# Designing a minibinder for archaeal ribonuclease P protein component 4

A proline in a loop marks this site on archaeal ribonuclease P protein component 4, a subunit of the enzyme that trims precursor tRNA. Around it lie strands bearing isoleucines and arginines, and helices bearing glutamates.

Target sequence: MESEKTMSRQNRKKNKDLSKKIAEERIQRLFELAQTNQEIHPERAQRYITLARLISMRYNVRLDREQKRSVCKHCYAYLVPGRNCRIRIKNGFVLTTCFECGKQRRIPYHRNDDKIQNE

Starting binder, 75 residues: QKKIAYLFRISENRFLVFVRKKKDPEIDAKSFSSREEAEKYAKSIDPNAELEQGKSIWEMIFKFANKAEEFRARQ

Computed backbone of the complex, before any changes:
């Protein structure tokens, strides 16, 4: 009995880890679908992002950096440059303004060219 | 030259052109379903624009940020 309970706990942990991996893959696919559909079907793109967020919350899986950049932190709109958000490049930052909620995010951009040229 | 353009394909039938004026930090973005129209638009603004393959819009924005800052500083 004790060994069977221990094995059952190990199987539940393995199943949770596998479920998180599947969730990460599904989230990535939904972001790809959102990008593909945003021009013609922006409402579908937003529904894919809403679903990806629900999966992220249900399975406690964090969005990656690129995924986070494409979603407004305040209203969760899928951000499409030139349509529902304004992009400015100034003083070493990419500045995004979401038109759905009016909030701004400031993201420093990488200067790999300086490092590469010095080498 | 008053503007720089960045042209890329994000899917089989979808092309984006990012444009920045030298004196305006705001990026203009325009989408096309035709490669020919996207190239025509981009090269009318920046003759050096070449089509690139993109994986995500935001990756391309950050690549464009480096190009746009170099353009602002040079002229």

All structures here are computed, and every outcome is a prediction drawn from them rather than a measurement. Each candidate adds binder mutations to the parent, the best design so far, and is compared with it.

## The strand edge and its neighbors

Problem: What do A29Y, in the binder's third strand, and I61H, in its second helix, do together?

Solution: The calculation strongly disfavors them. Tyr29 lies against target Pro81 and hydrogen-bonds to its backbone, where alanine only grazed it. His61 keeps isoleucine's contact with Pro81 and adds target Ile87. These gains don't explain the result, but crowding or a partly buried polar ring might.

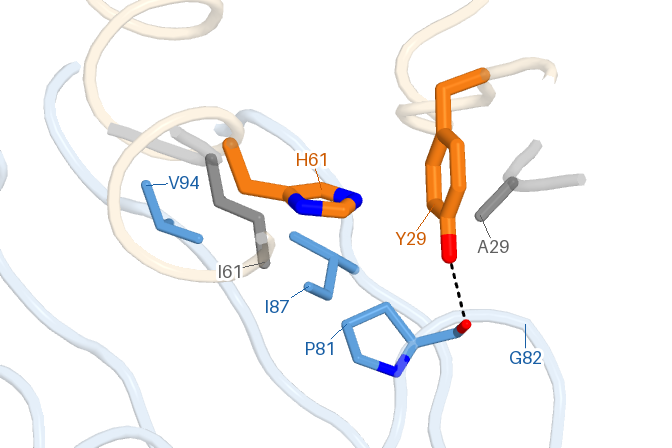
I61H and A29Y near target Pro81 and Ile87, with old side chains gray, new ones orange and target residues blue. In every panel, a dashed line is a polar contact in that particular model; the text counts only contacts that most of the models share.

Problem: How does E26F, in the third strand, fare with the loop mutation K55Y?

Solution: This candidate is less likely to bind, by the model. Glu26 lay against target Arg86 and Arg88, a natural setting for an acid, while Phe26 meets Arg88, Lys90 and Leu95. Tyr55 loses lysine's faint touch on target Gln35. The pose shifts and, despite a new salt bridge, two backbone hydrogen bonds to the target strand disappear, a plausible cost.

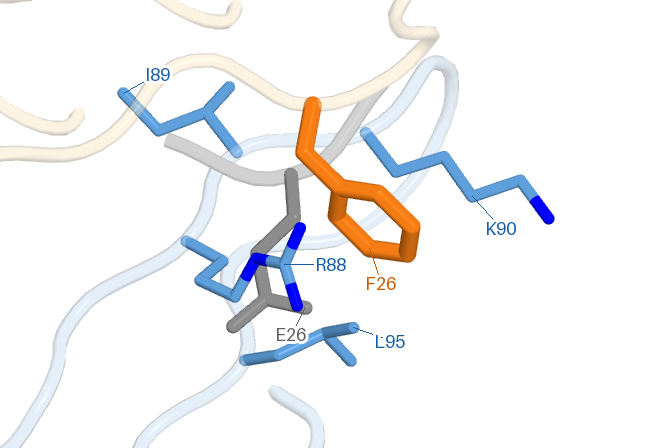
E26F near target Arg88, Lys90 and Leu95, with the old binder laid onto the new pose.

Problem: What follows from R20F, in the second strand, and S56G, just before the second helix?

Solution: The pair is computed to be favorable and gives a new parent. Phe20 rests on target Ile89, a hydrophobic partner that arginine only brushed. Gly56 stays near target Glu66. Binder Glu69 and Arg72 gain hydrogen bonds to target Tyr109 and the Ile89 backbone, respectively. Either mutation could be responsible.

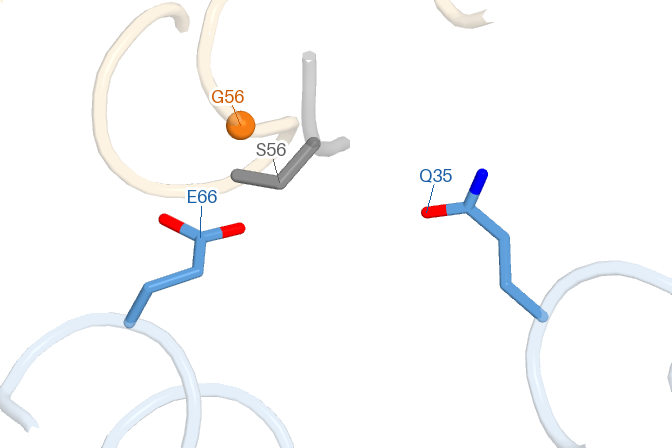
S56G near target Gln35 and Glu66.

Problem: What happens with P25E and I27Y, both in the third strand?

Solution: The calculation has no preference, so the parent stays. Glu25 gives up proline's backbone bond to target Ile89. Tyr27 takes that partner, leaving target Ile87, with which isoleucine paired. New hydrogen bonds to target Gln35, Glu39 and Gly82 may offset the losses.

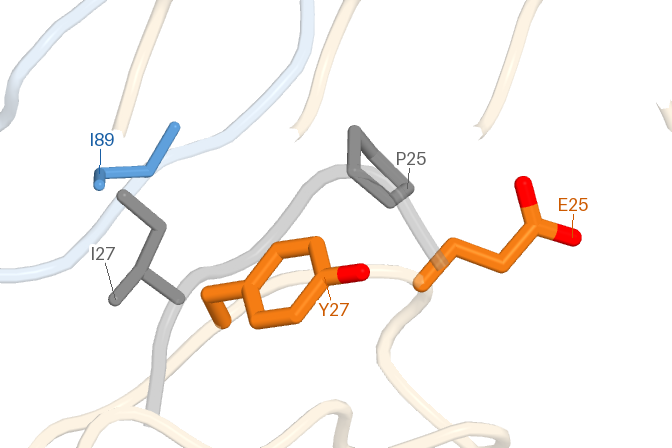
I27Y and P25E near target Ile89, with the old binder laid onto the new pose.

## The second helix and the flanking strands

Problem: What comes of F20L with the helix mutation E59D?

Solution: Predicted binding is about the same. Leu20 loses contact with target Ile89, so the phenylalanine ring seems dispensable. Asp59 still bonds to target Glu66 through its backbone, which a shorter side chain can do equally well.

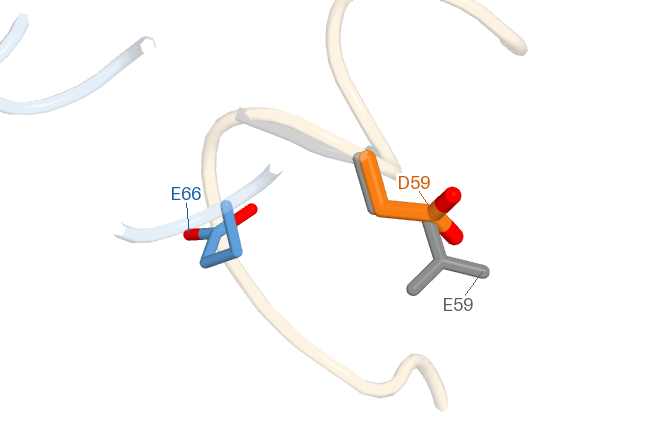
E59D beside target Glu66.

Problem: How do R14V, in the second strand, and F62M, in the helix, compare with the parent?

Solution: By the model, binding is about as likely. Val14 loses arginine's salt bridge to target Glu39 and hydrogen bond to the Gln35 backbone. Met62 leaves target Arg69 but still covers Val94, Ile107 and Tyr109, suggesting that a flexible hydrophobic chain can replace the ring.

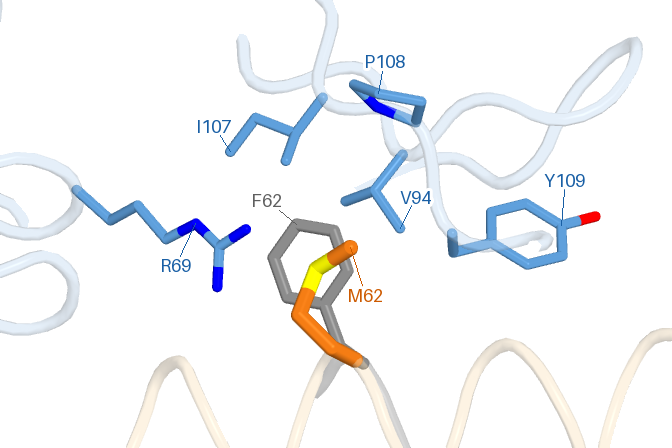
F62M among target Arg69, Val94, Ile107 and Tyr109.

Problem: What is the effect of R14K, I27M and A65V?

Solution: They are neither favored nor disfavored by the calculation. Lys14 keeps the bond to target Gln35 without the salt bridge. Met27 preserves the pairing with target Ile87 but loses Ile89. Val65, in the helix, adds target Val94 to alanine's partners, Ile89 and Tyr109.

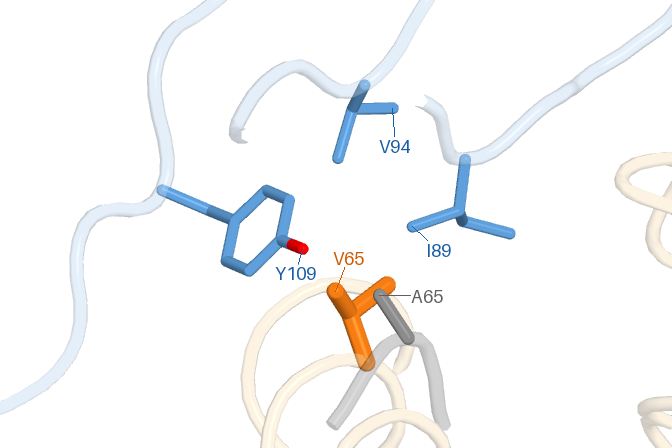
A65V beside target Ile89, Val94 and Tyr109.

Problem: Where do I27W and I57N, at the start of the helix, lead?

Solution: They are computed to be unfavorable. Trp27 switches its backbone bond from target Ile87 to Ile89. Asn57 keeps its backbone bond to target Glu66 but leaves Pro81, as does binder Ala29. Since Tyr27 made the same switch in a neutral candidate, the further uncovering of Pro81 may be the cost.

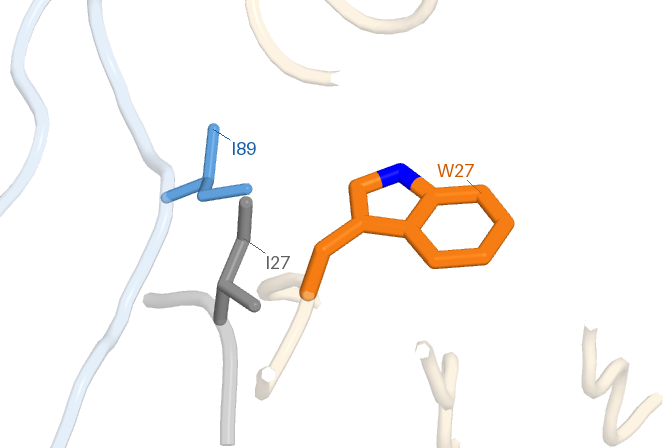
I27W near target Ile89, with the old binder laid onto the new pose.

Problem: What if F62M is paired with R72K, farther along the helix?

Solution: The prediction holds level. Met62 retains all four of phenylalanine's partners. Lys72 loses arginine's hydrogen bond to the target Ile89 backbone, which therefore looks optional.

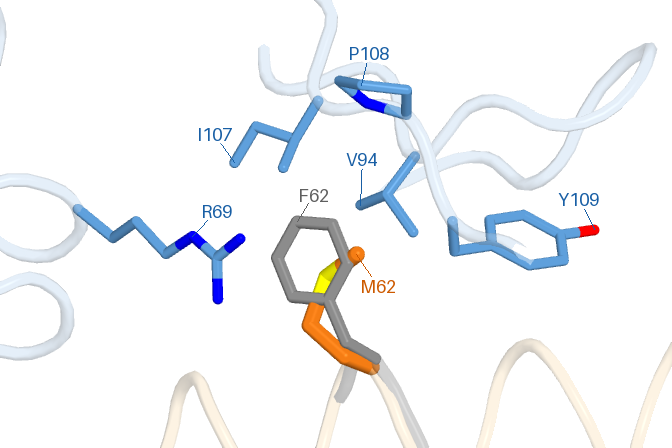
F62M against target Arg69, Val94, Ile107 and Tyr109.

Problem: How does the helix respond to I61T, A68I and R72I?

Solution: The model rates this candidate on a par with its parent. The smaller Thr61 only skims target Pro81 and Ile87, and Ile72 drops the bond to target Ile89. Ile68 contacts Ile89 more fully than alanine did, perhaps compensating.

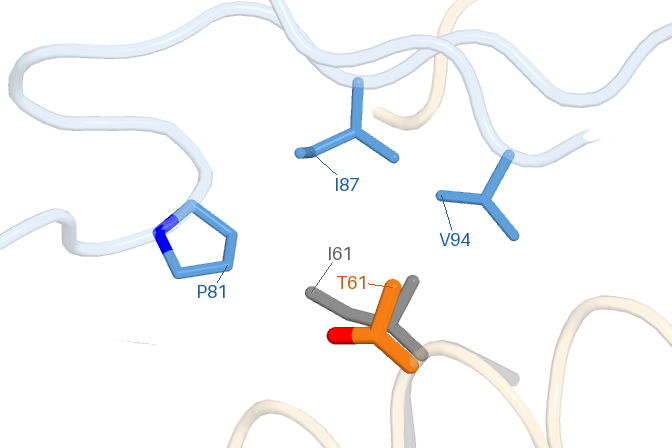
I61T near target Pro81, Ile87 and Val94.

Problem: What about E59Q with I61R?

Solution: Binding is far less likely, by the model, which cannot place the binder reliably. In the parent, Glu59 bonds to target Glu66 through its backbone, as glutamine also could, while Ile61 covers target Pro81 and Ile87. A long, charged chain on that hydrophobic surface is the likelier problem.

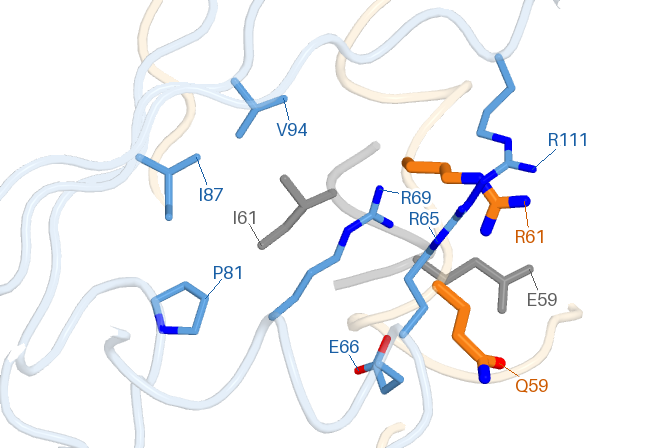
I61R and E59Q near target Glu66, Pro81 and Ile87, with the candidate laid onto the parent's pose.

Problem: How do the helix mutations I57M and A65L fare?

Solution: The calculation disfavors them. Met57 keeps isoleucine's contacts with target Glu66 and Pro81. Leu65 trades target Tyr109 for Val94, and binder Trp58 loses target Leu79 and Cys85. Leucine may be too large where alanine and valine fit, though it is not tested alone.

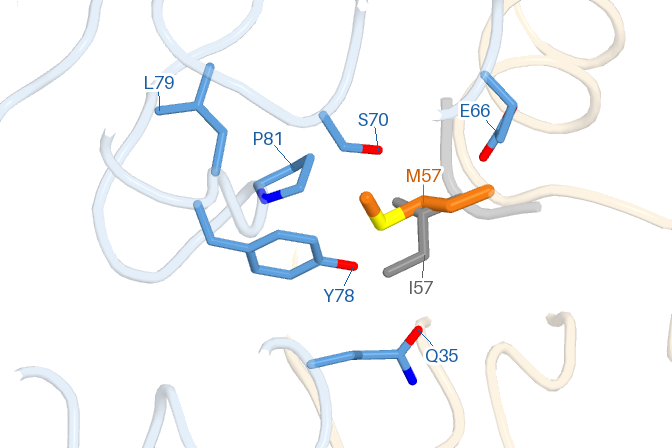
I57M near target Glu66 and Pro81.

Problem: What results from A29F, G56R and A65L?

Solution: The combination is computed to be highly unfavorable, and no dependable complex emerges. The parent's Ala29 meets target Pro81, its Gly56 skirts target Glu66, and its Ala65 meets target Ile89 and Tyr109. Enlarging all three may leave too little room.

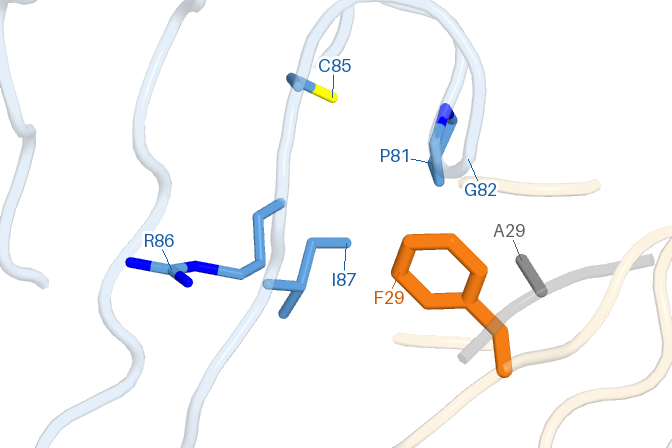
A29F near target Pro81, Gly82 and Ile87.

Problem: What changes with S31T, in the third strand, and F62L?

Solution: The computed outlook is essentially unchanged. Thr31 loses serine's hydrogen bond to target Glu39. Leu62 leaves target Tyr109 but keeps Arg69, Val94 and Ile107, again suggesting that hydrophobic cover matters more than aromaticity.

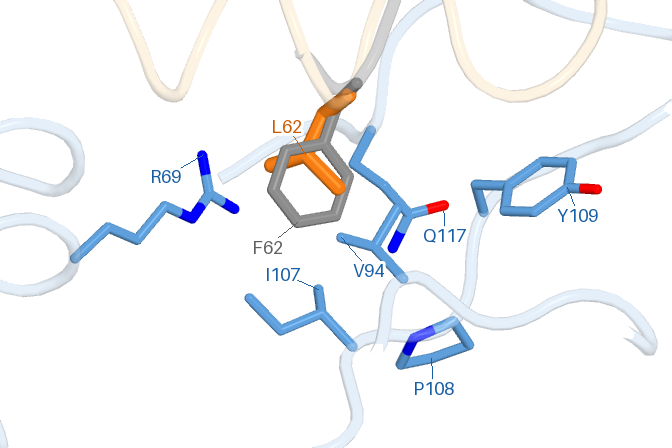
F62L among target Arg69, Val94, Ile107 and Tyr109.

Problem: What do G56L and W58K do at the start of the helix?

Solution: They are heavily disfavored by the calculation, which leaves the binder's position uncertain. The parent's Trp58 spans target Glu66, Arg69, Ser70, Leu79, Pro81, Cys85, Ile87 and Thr96. A slender, charged lysine probably cannot replace that broad ring, though leucine in place of the compact Gly56 may contribute.

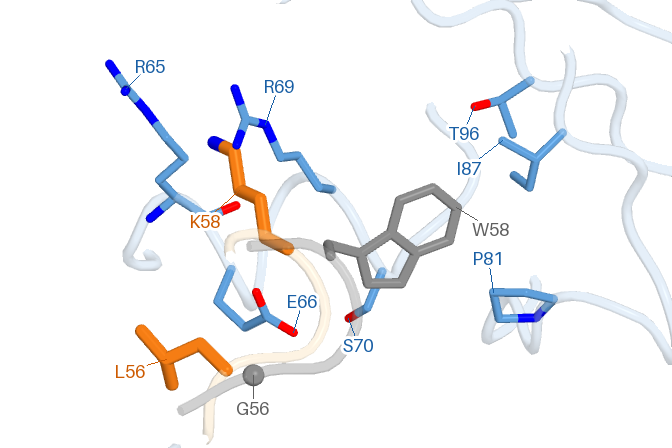
W58K and G56L near target Glu66, Arg69, Pro81 and Ile87, with the candidate laid onto the parent's pose.

## The rim of the site

Problem: How do R14G and F18W, both in the second strand, perform?

Solution: The model finds binding less likely. Gly14 loses arginine's bonds to target Gln35 and Glu39, but so did Val14 without penalty. Neither residue at binder position 18 holds a lasting target contact. The cause may lie within the binder, since glycine tends to destabilize strands.

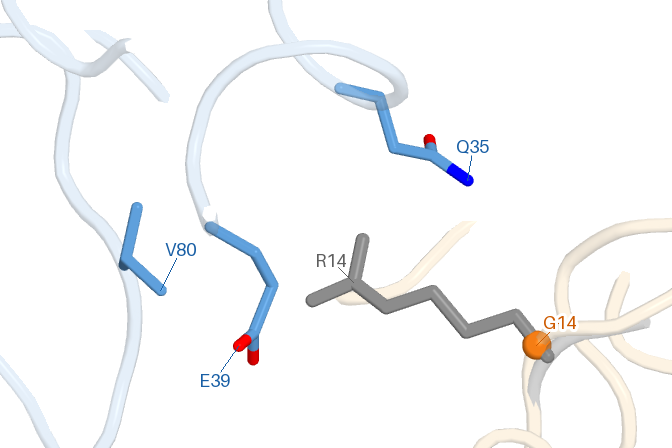
R14G near target Gln35 and Glu39.

Problem: What happens with I10L in the first strand, P25D in the third and N66R in the helix?

Solution: The calculation favors this candidate, and it becomes the parent. Leu10 settles against target Gln35, which isoleucine only grazed. Asp25 loses proline's contact with target Arg88 but keeps the backbone bond to Ile89. Arg66 stays on target Tyr109 and exchanges asparagine's hydrogen bond to His110 for a salt bridge with Asp114. That charge pairing may help, but the three effects cannot be separated.

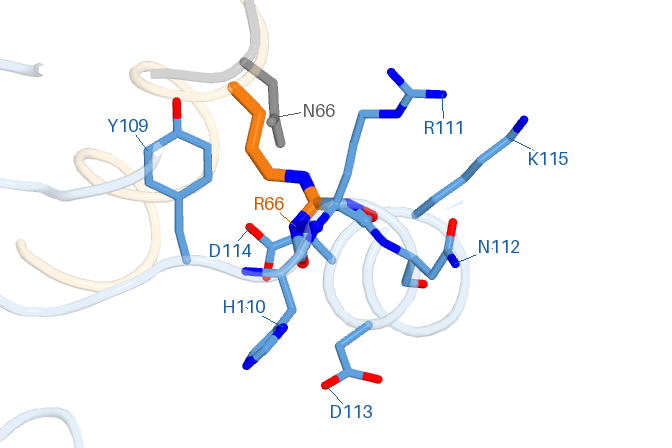
N66R near target Tyr109, His110 and Asp114.

## What the target wants

The best design carries I10L, R20F, P25D, S56G and N66R. By the model, it is far more likely to bind than the start, and its interface is predicted with confidence.

Final binder: QKKIAYLFRLSENRFLVFVFKKKDDEIDAKSFSSREEAEKYAKSIDPNAELEQGKGIWEMIFKFARKAEEFRARQ

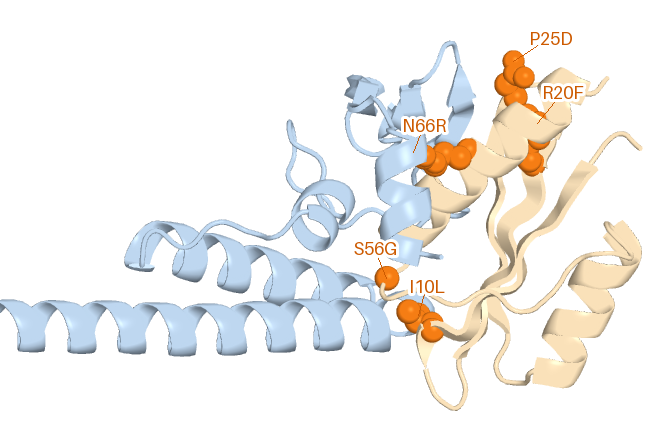
The final complex, with the target pale blue, the binder pale orange and side chains that differ from the start as orange spheres.

The predictions favor a strand that pairs with target Ile87 and Ile89 through binder positions 27 and 25, with Glu26 facing the target's arginines. Beside it, they favor a hydrophobic helix face: binder Ile57, a broad Trp58 and Ile61 around target Pro81, and phenylalanine, methionine or leucine at 62 over target Val94 and Ile107. The helix's first backbone groups bond to target Glu66.

Small residues appear to suit binder positions 29, 56 and 65. At the rim, the best design places Leu10 on target Gln35 and Arg66 against target Asp114, while the polar contacts of binder Arg14, Ser31 and Arg72 look optional.

Judging from combined mutations, the predictions discourage aromatic rings at 26 or 29, large polar or charged residues at 61, lysine at 58, asparagine at 57, leucine at 65, bulk at 56 and glycine at 14.